# Editing an antibody against a fimbrial protein

The target is a fimbrial protein from Pseudomonadota: MNANPNRNFRMNVTGLEKLRYVACSSTLSISPKTVSFGAVASREAEMGKTIVERPFSITANKTCNSVYGLNARLSAVNASVSNADTLVPNDNPSVGIRLLDQQDSQRPLVFDREFVLVAPSPDQVVVKNFLAQLRWSTSQPKLGKFNAAATVDVYYK

The starting antibody Fv, numbered sequentially along each chain, is: VH: EVKLVESGGGLVQPGGSRKLSCAASGFTFSDNRMAWVRQAPGKGPEWVAFIGLDNVLKYYADTVTGRFTISRENAKNTLYLEMSSLRSEDTAMYYCAREADIDDYVRVMDYWGQGTSVTVSS VL: DVVMTQTPLSLPVSLGDQASISCRSSQSLVYSEDNNLLHWYLQKPGQSPKLLIYKASNRFSGVPDRFSGSGSGTDFTLKISRVEAEDLGVYFCSQNRKKPHTFGGGTKLEIK

A model of the two together, with the target as the first chain:
Amino acid sequence: MNANPNRNFRMNVTGLEKLRYVACSSTLSISPKTVSFGAVASREAEMGKTIVERPFSITANKTCNSVYGLNARLSAVNASVSNADTLVPNDNPSVGIRLLDQQDSQRPLVFDREFVLVAPSPDQVVVKNFLAQLRWSTSQPKLGKFNAAATVDVYYK
Amino acid sequence: EVKLVESGGGLVQPGGSRKLSCAASGFTFSDNRMAWVRQAPGKGPEWVAFIGLDNVLKYYADTVTGRFTISRENAKNTLYLEMSSLRSEDTAMYYCAREADIDDYVRVMDYWGQGTSVTVSS
Amino acid sequence: DVVMTQTPLSLPVSLGDQASISCRSSQSLVYSEDNNLLHWYLQKPGQSPKLLIYKASNRFSGVPDRFSGSGSGTDFTLKISRVEAEDLGVYFCSQNRKKPHTFGGGTKLEIK
Repeated sequence: MNANPNRNFRMNVTGLEKLRYVACSSTLSISPKTVSFGAVASREAEMGKTIVERPFSITANKTCNSVYGLNARLSAVNASVSNADTLVPNDNPSVGIRLLDQQDSQRPLVFDREFVLVAPSPDQVVVKNFLAQLRWSTSQPKLGKFNAAATVDVYYK
Repeated sequence: EVKLVESGGGLVQPGGSRKLSCAASGFTFSDNRMAWVRQAPGKGPEWVAFIGLDNVLKYYADTVTGRFTISRENAKNTLYLEMSSLRSEDTAMYYCAREADIDDYVRVMDYWGQGTSVTVSS
Repeated sequence: DVVMTQTPLSLPVSLGDQASISCRSSQSLVYSEDNNLLHWYLQKPGQSPKLLIYKASNRFSGVPDRFSGSGSGTDFTLKISRVEAEDLGVYFCSQNRKKPHTFGGGTKLEIK
């Protein structure tokens, strides 16, 4: 099996230390930290056509069972945002990446807008499931590597 | 012409196993997500399993989790459903369906096969 | 799970009549402004379901314009302006707004 780290999406978490409205704190773990899309063939490219989808999850771990939630906001890193919901890597703009909530009709997350990551709950461990959806941005792509990332800023609610 | 042909059904005893197949033609199979849906006699359809464009993303109804396995062979344009630990409530007509992007944001099961019958009876 | 409730369970008609079938969901099916993830299927006797209407009001390819869908949120209606013999069978609504995707129990359209 070949790992191909050159067609990747990575999510970075910040902000957990900034908002302290609750008696306990949370950590987030992301699995996998790097989503690898693998090799793709350009022959079948069409604007907006889905190439592959890869699951990832965010697990929120609380230090207690206090009832609170976590909101989040996504920001692009080394990439631009197209159509509010598509991350376009600076190093290969032939593709775009949408992040989908698996349970909510795979609705694309919107960048630079606060959304509910974890609804308020007494649960100490909450797993949220997502898809990273790789799509063509053009019908005539340049084959190549890319490394795109997003920062997720987290707010206690 | 989109065509989906299921096979592999039949009579099976409780606790038994079956493997269903769905042969696809008339479209690019590897570009399309697929699902299995079942329908008990006189009832509405019940979604069973979903598979993404390859064998990575899989999702199951709670009623079949741990007992059924969906898979695909894109080189053969074939979708599979492996069923084990079968129960009488699994008796149904089993359809494969294409889950197609109807627009940028919405998918729908636009074409269904003719179905293959599975009867779980002692 | 999102529960889909159809009424009536049986709808006897004469050919040429207008028919109206209702579907109610236990949760809102709004995906975005003016987009509701509610779909209609027709299953003729001995056949698999066929897609008629997607996103509440859009006719699928090849579906005659006597079929129309309407509704929003939790309440949806399928109308057939002039029933023809080929329209007889069982109609199902379905939702794919939330997993698991669910279907109504069906409405049988049949001759009086």

Every structure and binding outcome here comes from computation, not experiment.

## 1. Heavy R33Y/L57P

What happens when heavy R33Y/L57P puts tyrosine in CDR-H1 and proline in CDR-H2? The pair is predicted to be severely damaging. In the baseline, heavy Arg33 forms a salt bridge with target Glu53, and heavy Leu57 rests against target Leu131. Tyrosine removes the charge and proline constrains the backbone, but the variant cannot be placed reliably on the target, and neither edit can be singled out.

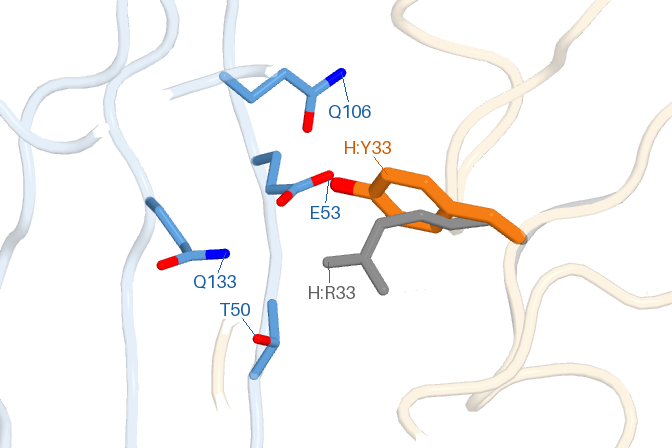
Heavy R33Y is overlaid on the baseline pose, old side chain gray and new orange, with target Thr50, Glu53, Gln106 and Gln133 in blue. Only one of the repeated predictions is pictured each time, with dashes for its possible hydrogen bonds; the discussion ignores those that don't recur across predictions.

## 2. Heavy L57H/D104E

How does heavy L57H/D104E fare? It underperforms badly in silico. Histidine puts a polar ring where leucine meets target Leu131, while glutamate lengthens the CDR-H3 acid that pairs with target Arg135. No dependable binding arrangement emerges, so the new contacts are unknown.

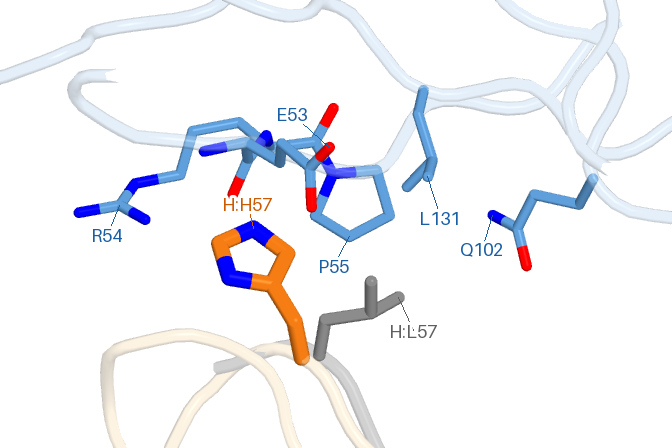
Heavy L57H is overlaid on the baseline pose beside target Glu53, Arg54, Pro55, Gln102 and Leu131.

## 3. Heavy D104E

And heavy D104E alone? It is predicted to be advantageous and becomes the baseline. Heavy Asp104 has a backbone hydrogen bond with target Arg98 and a salt bridge with Arg135. Glu104 bridges to both arginines and lies against Arg98, plausibly because its extra methylene extends its reach. This points to L57H, alone or in combination, as the trouble in trial 2.

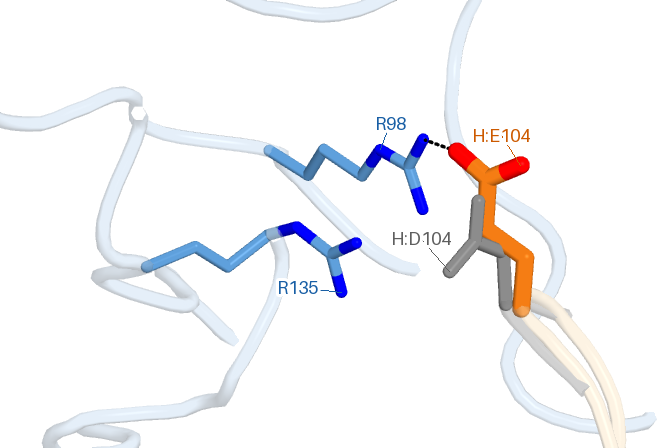
Heavy D104E appears with target Arg98 and Arg135.

## 4. Heavy V106L

What does an extra carbon do nearby, in heavy V106L? The prediction is heavy damage. Heavy Val106 has no consistent target contact, and the leucine variant finds no trustworthy fit, so contacts leave this result unexplained.

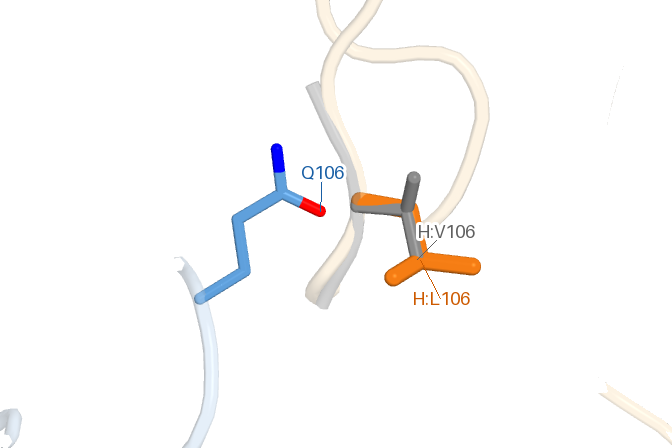
Heavy V106L is drawn beside target Gln106.

## 5. Heavy V56A and light N96L

Suppose heavy V56A trims CDR-H2 while light N96L makes CDR-L3 more hydrophobic: what follows? This design far outperforms the baseline in silico, and both edits carry forward. Heavy Ala56 still sits against target Arg54. Light Asn96 only grazes target Ser105, whereas Leu96 makes a backbone hydrogen bond with target Gln106.

Elsewhere, heavy Leu57 gains packing against target Glu53 and Gln102, and heavy Tyr59 switches its hydrogen bond from target Gln102 to Gln103. Heavy Arg107 loses its salt bridge with target Glu53, and light Arg97 its backbone bond with target Ser105. The interface seems to resettle, and neither edit can claim the credit alone.

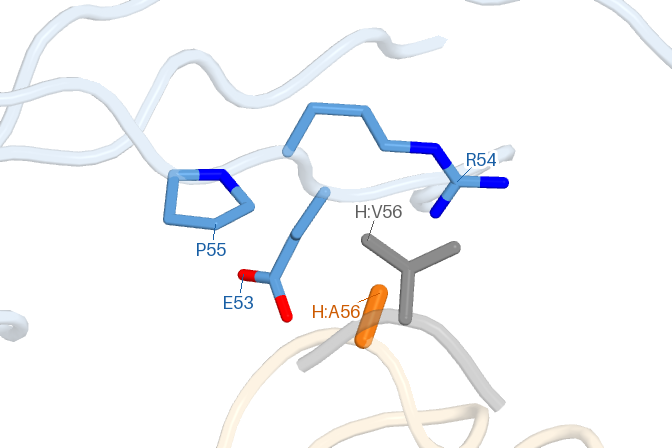
Heavy V56A appears with target Glu53, Arg54 and Pro55.

## 6. Light K98R

Does the kind of positive charge matter in light K98R? The edit is predicted to be tolerated, with essentially no change, and the baseline stays. In CDR-L3, Lys98 brushes target Gln103, while arginine hydrogen-bonds to it. That bond may merely replace one with water.

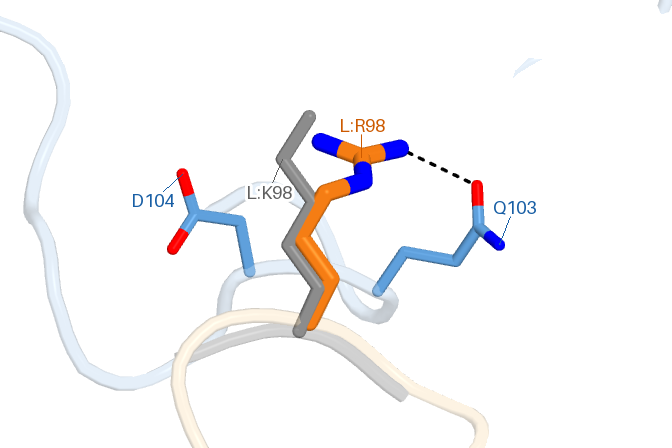
Light K98R is shown near target Gln103 and Asp104.

## 7. Heavy V106L

How does heavy V106L behave on the present baseline? Again it underperforms sharply in silico. Valine and leucine both scarcely reach target Gln106. Heavy Glu104 picks up a salt bridge with target Arg135 that this baseline lacks, but heavy Arg33 loses its hydrogen bond to target Thr50, and heavy Leu57 leaves target Glu53 and Gln102. Perhaps the compact, beta-branched valine helps shape CDR-H3.

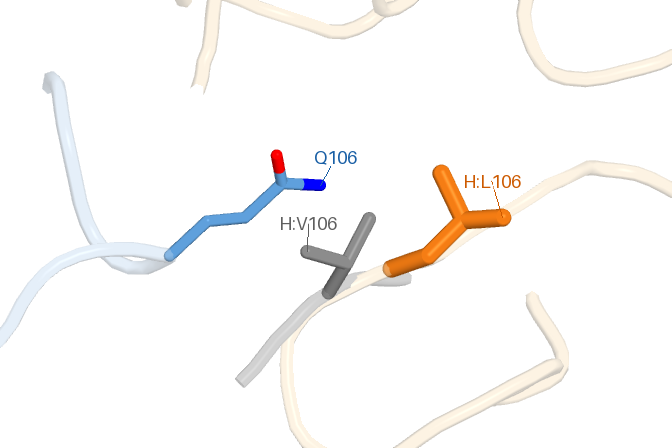
Heavy V106L appears next to target Gln106.

## 8. Heavy L57I/Y105P

What would you expect from heavy L57I/Y105P? Computation finds it very damaging. In CDR-H3, Tyr105 hydrogen-bonds to target Asn83, Asp85 and Arg98 and nestles against Asp85, Arg98 and Pro108. Proline, lacking the hydroxyl and aromatic ring, holds no lasting contact. Heavy Ile57 keeps target Leu131 but trades Glu53 and Gln102 for Arg54 and Pro55. Losing tyrosine is a plausible cause, though the trial does not separate the edits.

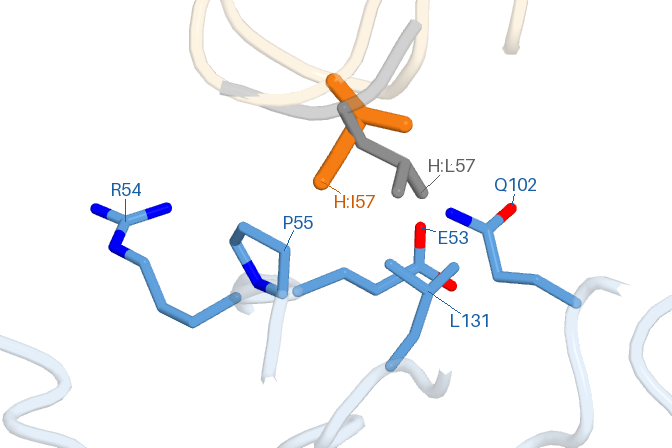
Heavy L57I is drawn with target Glu53, Arg54, Pro55, Gln102 and Leu131.

## 9. Heavy D31Q and light R97E

What if heavy D31Q removes one charge and light R97E reverses another? The variant underperforms by a wide margin in silico. In CDR-H1, Asp31's salt bridge with target Lys49 gives way to glutamine's hydrogen bond and packing. In CDR-L3, Arg97 pairs with target Asp104, although it lies near target Arg107. Glutamate escapes that positive neighbor but sets acid against acid at Asp104. Either lost salt bridge could contribute.

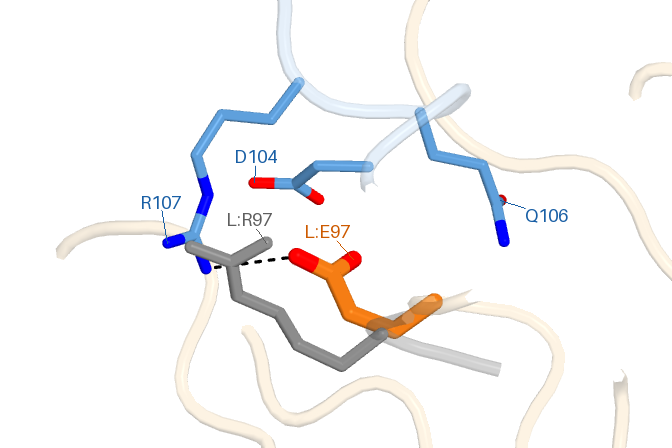
Light R97E appears with target Asp104, Gln106 and Arg107.

## 10. Heavy E104R/Y105L

How does CDR-H3 respond to heavy E104R/Y105L? These edits are predicted to be highly damaging. Heavy Glu104 pairs with target Arg98, whereas arginine turns to target Glu46. Heavy Leu105 gives up tyrosine's hydrogen bonds and hardly reaches target Arg98. The new salt bridge apparently cannot replace the network around that arginine.

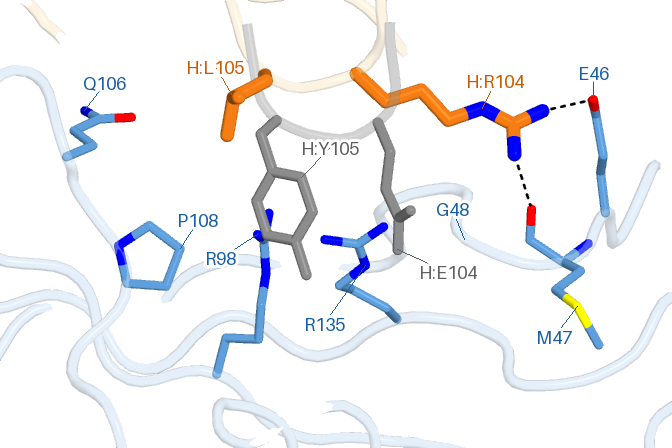
Heavy E104R/Y105L is shown with target residues including Glu46, Arg98, Pro108 and Arg135.

## 11. Heavy V106H and light L96N

Where does heavy V106H lead alongside the reversion light L96N? In silico, it greatly underperforms. Heavy His106, like valine, only skims target Gln106, while light Asn96 loses leucine's backbone hydrogen bond to that residue. Heavy Arg33 and Leu57 shed the same contacts as in trial 7. Extra bulk at heavy position 106 may again matter, but so may the reversion.

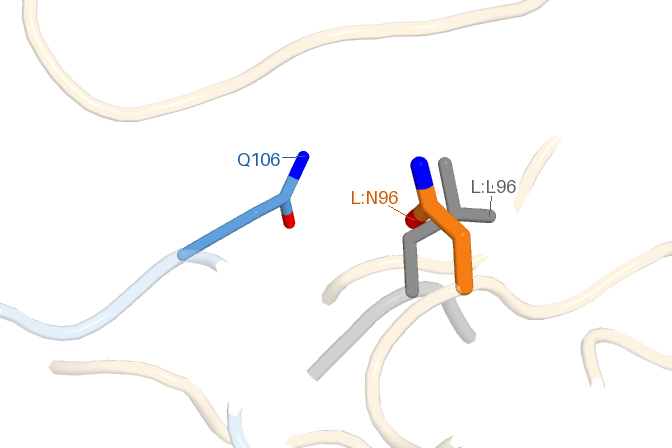
Light L96N is drawn beside target Gln106.

## 12. Heavy D31Y/Y59H

What comes of the new rings in heavy D31Y/Y59H? Together they are predicted to be strongly damaging. Heavy Tyr31 leans on target Glu44 and Lys49 but forfeits aspartate's salt bridge. In CDR-H2, His59 hydrogen-bonds to target Gln102, giving up tyrosine's bond to Gln103 and its packing against both glutamines. Lost charge pairing and a smaller ring could each play a part.

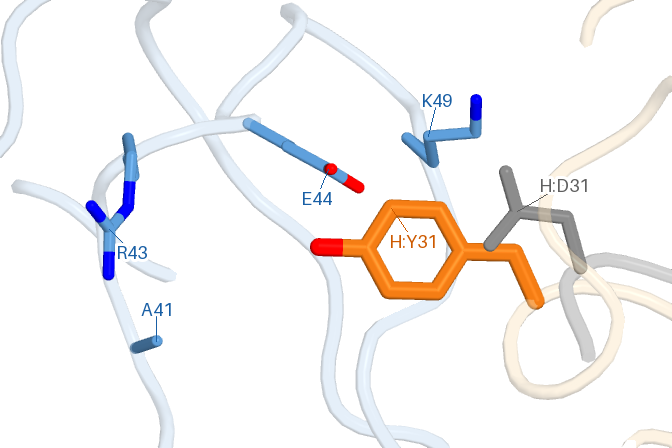
Heavy D31Y appears with target Ala41, Arg43, Glu44 and Lys49.

## 13. Light H101Y

What about light H101Y, further along CDR-L3? It outperforms the baseline in silico and is kept. Neither histidine nor tyrosine holds a target contact, so the effect is presumably indirect, perhaps through loop packing. Heavy Arg107 gains a hydrogen bond to the backbone of target Ser105, while heavy Tyr59 loses its bond to target Gln103.

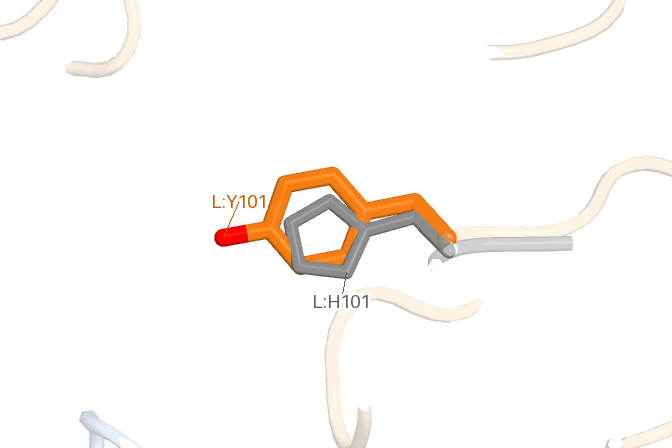
Light H101Y is shown with no target residue close enough to draw.

## 14. Heavy N32D

What does an added acid in CDR-H1, heavy N32D, do? It is predicted to be about neutral, leaving the baseline in place. Neither side chain consistently engages the target. Heavy Arg107 loses its bond to the backbone of target Ser105, suggesting that this bond alone does not explain trial 13.

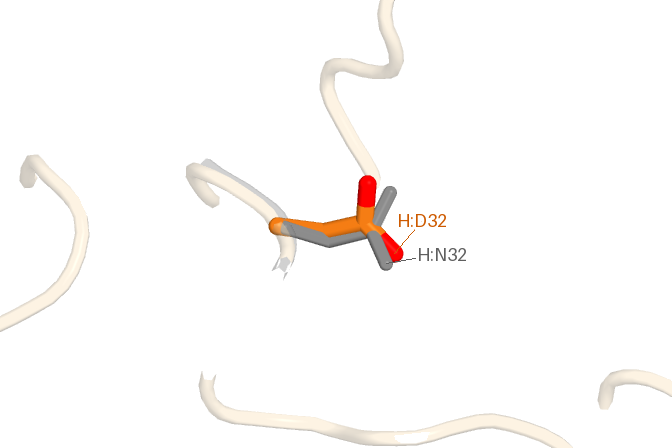
Heavy N32D is shown with no target residue within drawing range.

## What the predictions favor

The best design, from trial 13, carries heavy V56A/D104E and light N96L/H101Y and far outperforms the start in silico: VH: EVKLVESGGGLVQPGGSRKLSCAASGFTFSDNRMAWVRQAPGKGPEWVAFIGLDNALKYYADTVTGRFTISRENAKNTLYLEMSSLRSEDTAMYYCAREADIDEYVRVMDYWGQGTSVTVSS VL: DVVMTQTPLSLPVSLGDQASISCRSSQSLVYSEDNNLLHWYLQKPGQSPKLLIYKASNRFSGVPDRFSGSGSGTDFTLKISRVEAEDLGVYFCSQLRKKPYTFGGGTKLEIK

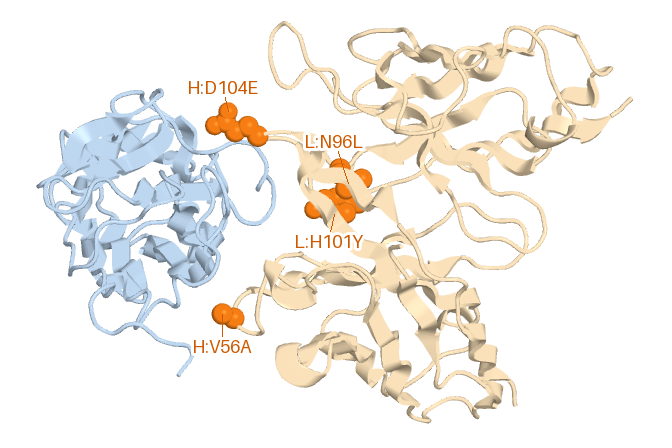
The final complex shows the target in pale blue, the binder in pale orange and the changed side chains as orange spheres.

In this confidently modelled interface, the predictions favor a long acid at heavy 104 and tyrosine at heavy 105, both engaging target Arg98. Complementary charges surround them: heavy Asp31, Arg33 and Asp54 meet target Lys49, Glu53 and Arg54, respectively, and light Arg97 meets target Asp104. Heavy Leu57 and Tyr59 supply packing, while heavy Arg107 and light Tyr31 and Lys99 hold the target loop from Gln102 to Arg107.

The predictions also favor small heavy Ala56 together with hydrophobic light Leu96, and tyrosine at light 101, while accepting lysine or arginine at light 98. They argue against enlarging heavy Val106. Less specifically, since the evidence comes from paired edits, they discourage replacing heavy Leu57, Tyr59 or Tyr105, or removing or reversing the charges at heavy 31, 33 and 104 and light 97.